The target is a STAS/SEC14 domain-containing protein from Gammaproteobacteria.

Target sequence: MTIEVRLEKLLLVIHGEYDIEVSKGLIKVTVSGAFNDLGAKALTTELKAAIVALNQTPFVMLGDLLDFNGGTPEVFAESDDFNAWLNSQNMIAKALIFTSPIHIAIEKSLVKSKATQNIQYFENEHTALKWLDAQVDKFNAKLA

Starting minibinder: SEELDKLIKETKEKLKEKVQDLIDADTDDAEEEFQKLKNETQKKVNAFKKENGQEGLKQVIKIMTFVFQLEDIFLEHRRERRRRQ

Computed backbone of the complex, before any changes:
Amino acid sequence: MTIEVRLEKLLLVIHGEYDIEVSKGLIKVTVSGAFNDLGAKALTTELKAAIVALNQTPFVMLGDLLDFNGGTPEVFAESDDFNAWLNSQNMIAKALIFTSPIHIAIEKSLVKSKATQNIQYFENEHTALKWLDAQVDKFNAKLA
Amino acid sequence: SEELDKLIKETKEKLKEKVQDLIDADTDDAEEEFQKLKNETQKKVNAFKKENGQEGLKQVIKIMTFVFQLEDIFLEHRRERRRRQ
């Protein structure tokens, strides 16, 4: 099977929508809908590329999961693999926007690689960004 | 720009050809050769980012996304090879 055929196969059944914005030291991810394994893999693949493109520059992440409608068990396994990889990267902090404590508990149970991360949960983007700014300031003060 | 788009397209085609060659050759050291290709590509695209600011960053992300897509295909091939052995 050629690479071309394998690439076509990956595109056939992607479920879940995401947007990734990369700016000075910030990676913002917005997700919506229900994800399958291929959708999760597409998201984590592009996130990995974005982080690598920062060339080891320290960064923060903001994840907007307000419109995330869940996924298959394979989605959470992929998230766990990605977060295990992320633990070796120069992430200062990660803020996640959620309104459901039940969803937070599920994420923690299924994505155990997040356990060692500097991570916090918020109900809106404004408070998440304020906290991320404070984390960057703290990190920069330690370098002085 | 049309020049940047052409360069990205050519880079992706070269990568696809090199990875297809690694799959076809199917040697024991193919994983090491893929890692070398990945490192070389990353080095080249970092130089490109330095020259082109935010537009360069977007293009680096496109190329590295493609590299990671190719890596998944390559590693699936290597897992299938190991199961046959």

Every structure and effect below comes from computed models of the complex, not from measurement.

Per the model, Q20D, F66W and F68Y together probably impair recognition of the target severely. In the starting binder, Q20 on helix 1 hydrogen-bonds to the backbone of target I3. On helix 3, F66 meets target L7 and F68 covers target K48, A49 and V52. This candidate cannot be placed reliably on the target, so the shorter, charged aspartate and both enlarged rings are all suspects. The starting sequence remains the working design.

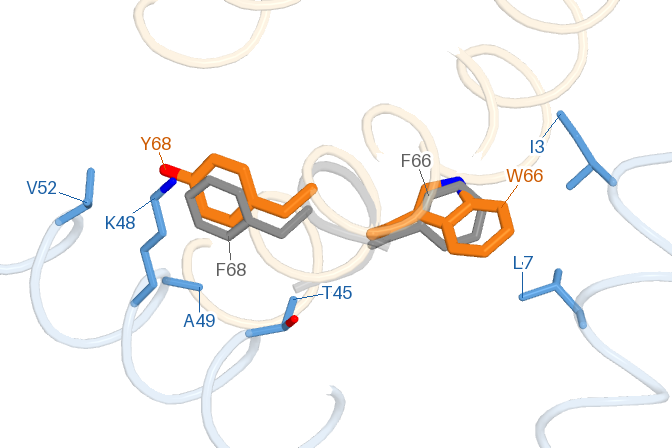
F68Y and F66W, with old side chains in gray, new ones in orange, and target residues including L7, K48, A49 and V52 in blue. In every panel, a dashed line is a polar contact in that particular model; the description keeps to bonds found in a majority of the models.

For the E10K and F66L variant, the predicted strength of binding grows. Binder position 10 on helix 1 has no lasting contact either way, and L66 only grazes target L7. Binder Q69 now settles against L7, perhaps helped by removal of the ring. Although binder E80 loses its salt bridge to target R6 and binder E13 nears the like-charged target E4, both mutations carry forward.

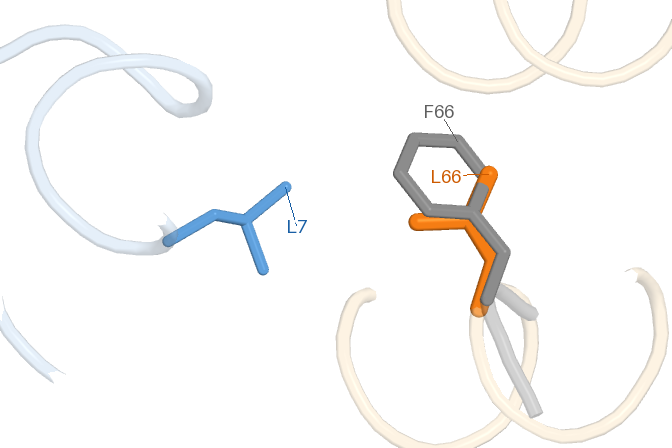
F66L beside target L7.

Relative to the working design, R78M seems to leave modelled complex formation unaffected. Neither arginine nor methionine at this helix 3 position engages the target steadily, which fits the result. The mutation is not adopted.

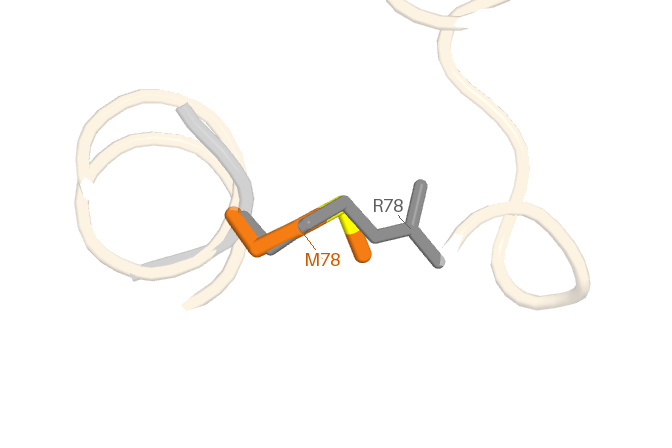
R78M, with no target residue close enough to draw.

Under V19I, L57I and I61F, predicted affinity goes down sharply. Binder V19 normally touches target I3, while L57 and I61 on helix 3 share target V22 and reach target A53 and A50, respectively. The candidate has no dependable binding geometry and is dropped. All three replacements are hydrophobic, so size or shape is the likelier problem.

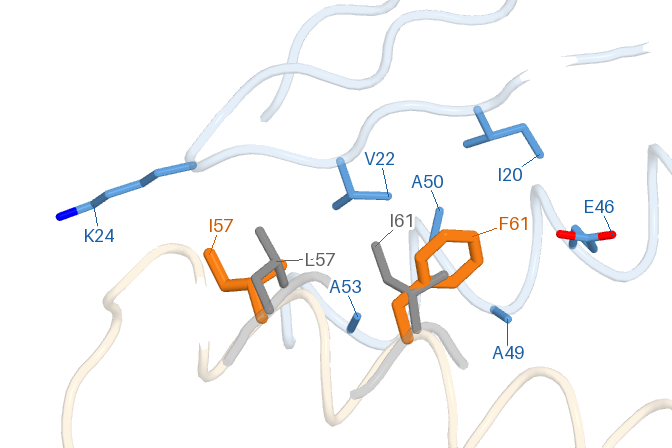
I61F and L57I near target V22, A49, A50 and A53.

N46L, according to the model, probably enhances recognition of the target. The asparagine on helix 2 merely brushes target N55, whereas leucine rests against both A53 and N55, where a target helix gives way to a loop. Binder Q42 and M64 also pick up target V52, and binder I61 picks up target A49. A nonpolar side chain seems to seat this edge more snugly, and N46L joins the working design.

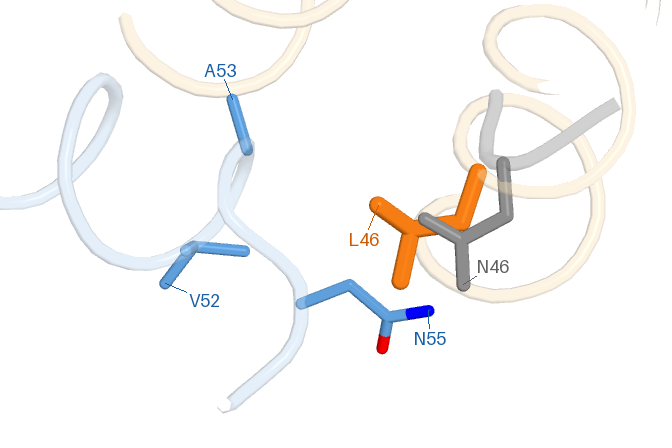
N46L beside target V52, A53 and N55.

With E17Q, K50D and R78M, one on each helix, the computed strength of binding grows. None holds a steady target contact before or after, so direct contacts don't explain the gain. Elsewhere, binder Q69 and L70 reach target L10 and L7, respectively, and binder K49 trades its hydrogen bond to the backbone of target A53 for packing against that residue. All three mutations are kept.

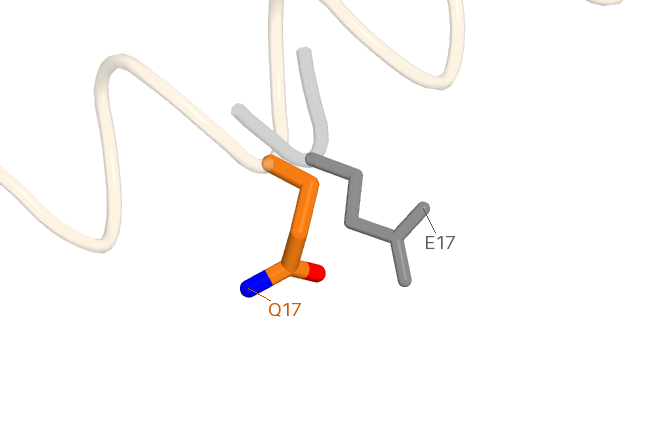
E17Q, with no target residue within drawing range.

Compared with the working design, K16H, Q42I and K49E seem to strongly disfavor complex formation in the model. Binder K16 on helix 1 lies along target I3 and L7 and forms a salt bridge with target E4. Histidine, shorter and mostly neutral, hardly reaches any of them. Binder position 42 also loosens on target V52. A new salt bridge from binder E49 to target K24 apparently cannot compensate, and the candidate is discarded.

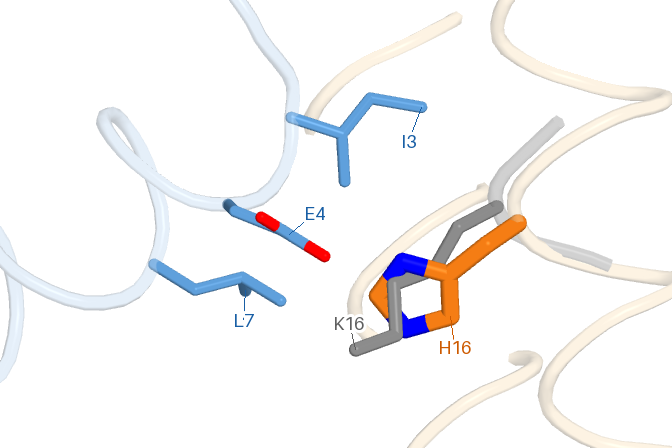
K16H facing target I3, E4 and L7.

Under K16R, L46Q and F68L, expected affinity goes down. Binder R16 keeps the positive charge but loses the salt bridge to target E4, suggesting that geometry matters too. Binder Q46 retains target N55 but not A53, and binder L68 gives up target V52 while gaining T45. Any of these changes could be responsible, and none is retained.

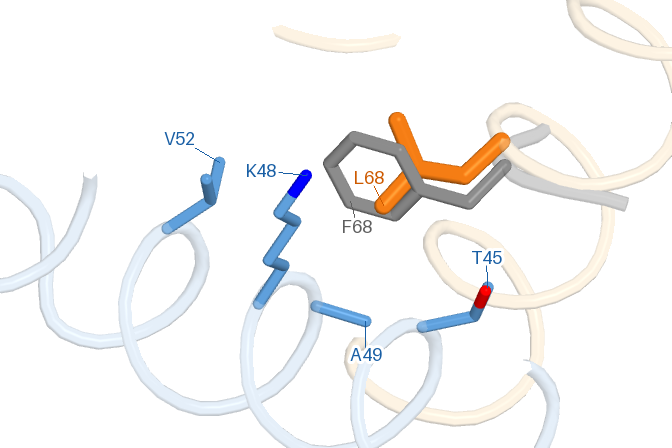
F68L against target T45, K48, A49 and V52.

The model suggests that D50K, L66F and M78R, all returns to starting residues, probably impair recognition. Binder positions 50 and 78 stay out of the interface. F66 contacts target L7 as leucine does, but binder K16 and Q69 both lose that residue. The ring may crowd its neighbors, which would fit the earlier F66L candidate, though neither comparison isolates it. The working design stands.

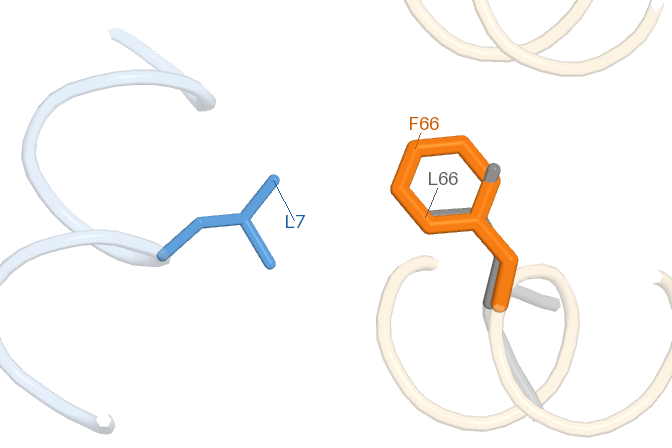
L66F next to target L7.

For the L46E, K49R and E80H variant, modelled binding strength shrinks. Like glutamine before it, glutamate at binder position 46 keeps target N55 but loses A53, consistent with that alanine preferring a nonpolar partner. Binder R49 hydrogen-bonds to the backbone of target A53, and binder E76 pairs with target R6 as position 80 lets go. Meanwhile, binder Q42 and M64 come off target V52. These mutations are left behind.

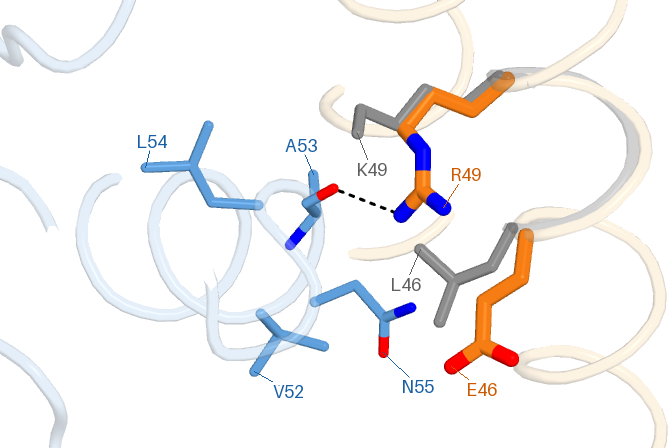
K49R and L46E near target V52, A53, L54 and N55.

Against the working design, Q20Y, M64V and E80P are predicted to disfavor complex formation heavily. Binder Y20 still leans on target I3 but lacks glutamine's hydrogen bond to the backbone, and nearby binder K16 slips off target I3 and L7. Binder V64 keeps target A49 and V52. Proline at position 80 has no steady contact, though it could distort the end of helix 3. The causes can't be separated, and the candidate is set aside.

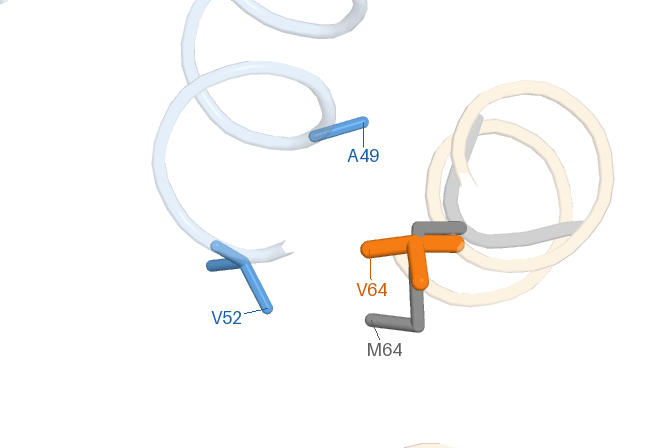
M64V opposite target A49 and V52.

With K16V, L46W and F68Q, computed affinity falls steeply. No trustworthy complex emerges, so the explanation rests on chemistry. Valine cannot form a salt bridge with target E4, tryptophan may be too bulky beside target A53 and N55, and glutamine offers little nonpolar surface to target A49 and V52. Nothing carries forward.

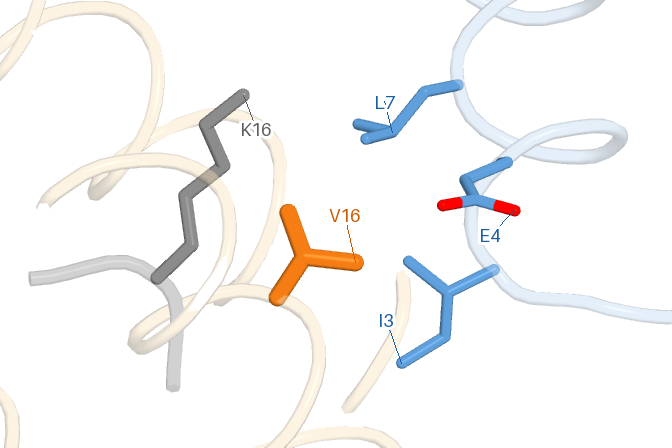
K16V near target I3, E4 and L7.

Per the model, K43R and R83A probably leave recognition intact. These positions on helices 2 and 3 have no persistent target partner in either form. Binder K49 regains its hydrogen bond to the backbone of target A53 without evident benefit, and the working design is unchanged.

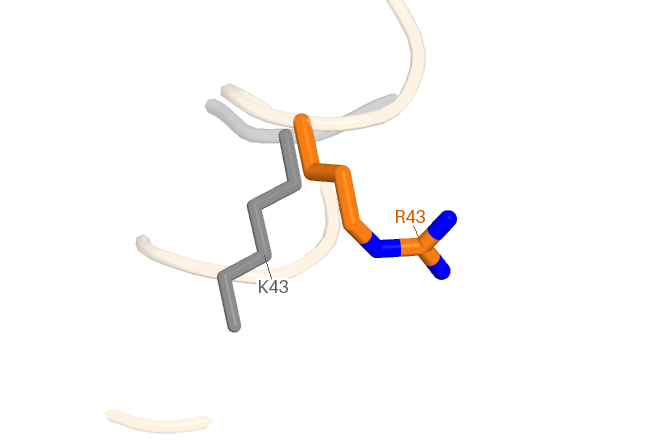
K43R, with no target residue near enough to show.

For T65Y, Q69L and I73Q, all on helix 3, the predicted strength of binding shrinks drastically. In the working design, T65 skims target T45, E46 and A49, while binder Q69 and I73 share target L7 and L10, with I73 also reaching target R6. Tyrosine may not fit, and Q73 puts a polar group where isoleucine met two leucines. The model finds no convincing placement to check either idea, and the candidate is dropped.

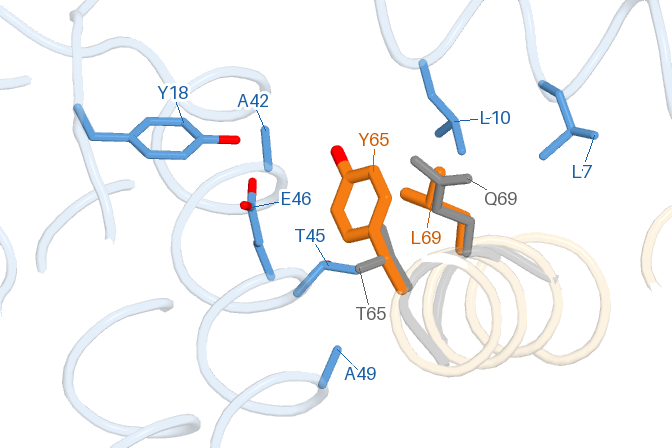
T65Y and Q69L, overlaid on the earlier design's pose, near target L7, L10, T45, E46 and A49.

Relative to the working design, I61L seems to greatly disfavor modelled complex formation. Isoleucine nests among target V22, A49, A50 and A53, while leucine keeps only A50. Binder L57 also loses target V22 and A53, and binder K49 no longer rests on A53. Since the two side chains are isomers, this single mutation points to branching shape as the thing that matters here. I61 stays.

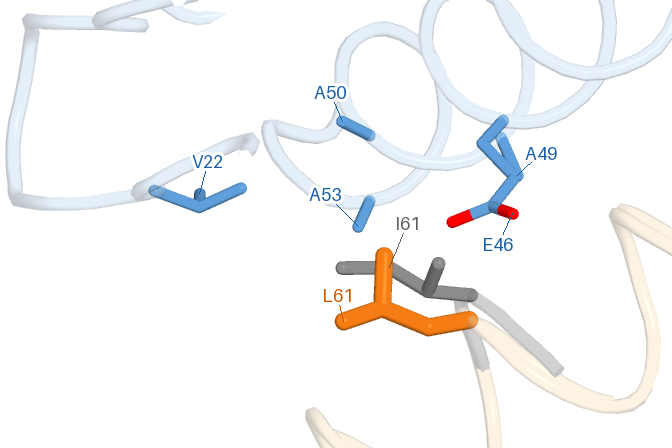
I61L among target V22, E46, A49, A50 and A53.

Under I23L, F68R and E80R, expected affinity goes down a long way. Binder I23 and E80 make only glancing contact with target I3 and R6, respectively, whereas binder F68 spans target K48, A49 and V52. The new arginines would bring positive charge toward target K48 and R6, so repulsion and lost ring packing are plausible, but the candidate's position is too uncertain to tell. It is not kept.

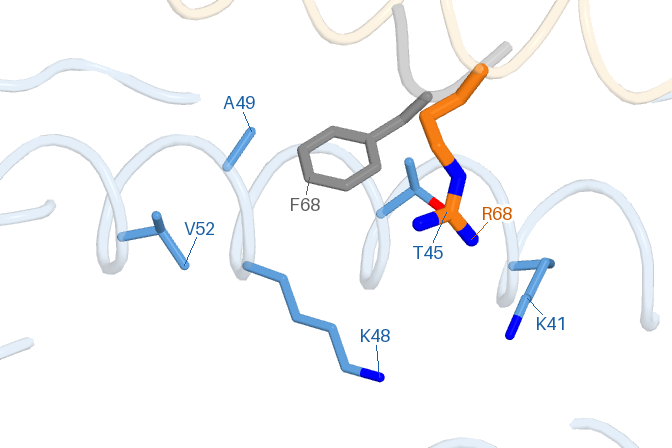
F68R near target K41, T45, K48, A49 and V52.

In the model, Q42M, Q59F and V60A probably enhance recognition. The mutated residues' own contacts don't explain why: binder M42 and A60 have only a light hold on target V52 and A53, respectively, and position 59 stays off the target. The smaller alanine may let the binder resettle, since its M64 gains target A53, its Q20 gains target T2 and its I23 regains target I3. Some packing is lost, including binder F68 on target V52, but all three mutations are kept.

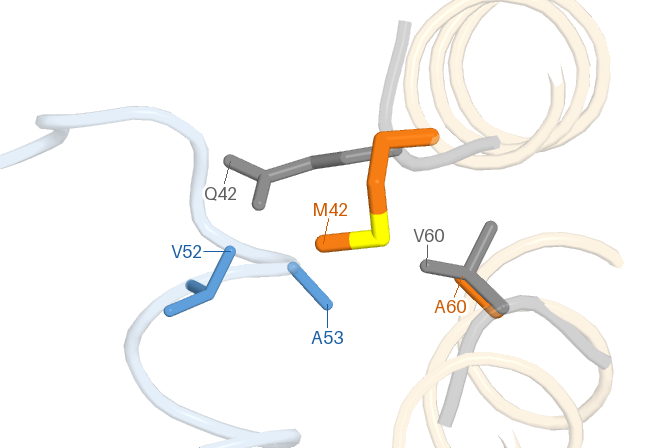
Q42M and V60A beside target V52 and A53.

That candidate is the best overall, with a confidently modelled interface and far better predicted binding than the start. It carries E10K, E17Q, Q42M, N46L, K50D, Q59F, V60A, F66L and R78M.

Final sequence: SEELDKLIKKTKEKLKQKVQDLIDADTDDAEEEFQKLKNETMKKVLAFKDENGQEGLKFAIKIMTLVFQLEDIFLEHMRERRRRQ

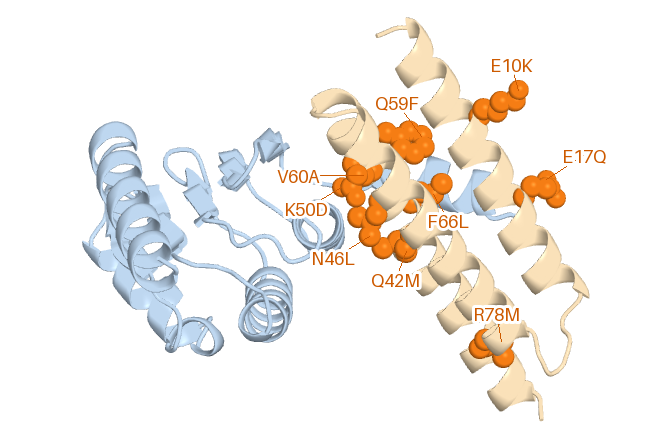
The final complex, with the target in pale blue, the binder in pale orange and side chains that differ from the start as orange spheres.

The predictions favor a binder with closely fitted nonpolar side chains over target V22 and the stretch from K48 to N55. The clearest evidence is for isoleucine at binder position 61 and leucine at 46, each isolated by a single mutation. Binder L57, M64 and F68 complete that patch, and every candidate replacing F68 fares worse, though always with other mutations present.

On the target's N-terminal helix, the models favor binder K16 for its salt bridge to target E4 and binder Q20 for its hydrogen bond to the backbone of target I3. The binder's hydrophobic V19, I23, L70 and I73 surround I3, its Q69 rests on target L7, and farther away its D72 pairs with target K41. Leucine looks preferable to an aromatic ring at binder position 66, on evidence from combined mutations only.

The predictions argue against polar or very bulky residues at binder position 46, against giving up the polar contacts at 16 and 20, and against treating similar hydrophobic residues as interchangeable at 61. An extra salt bridge at the rim is not expected to make up for lost packing.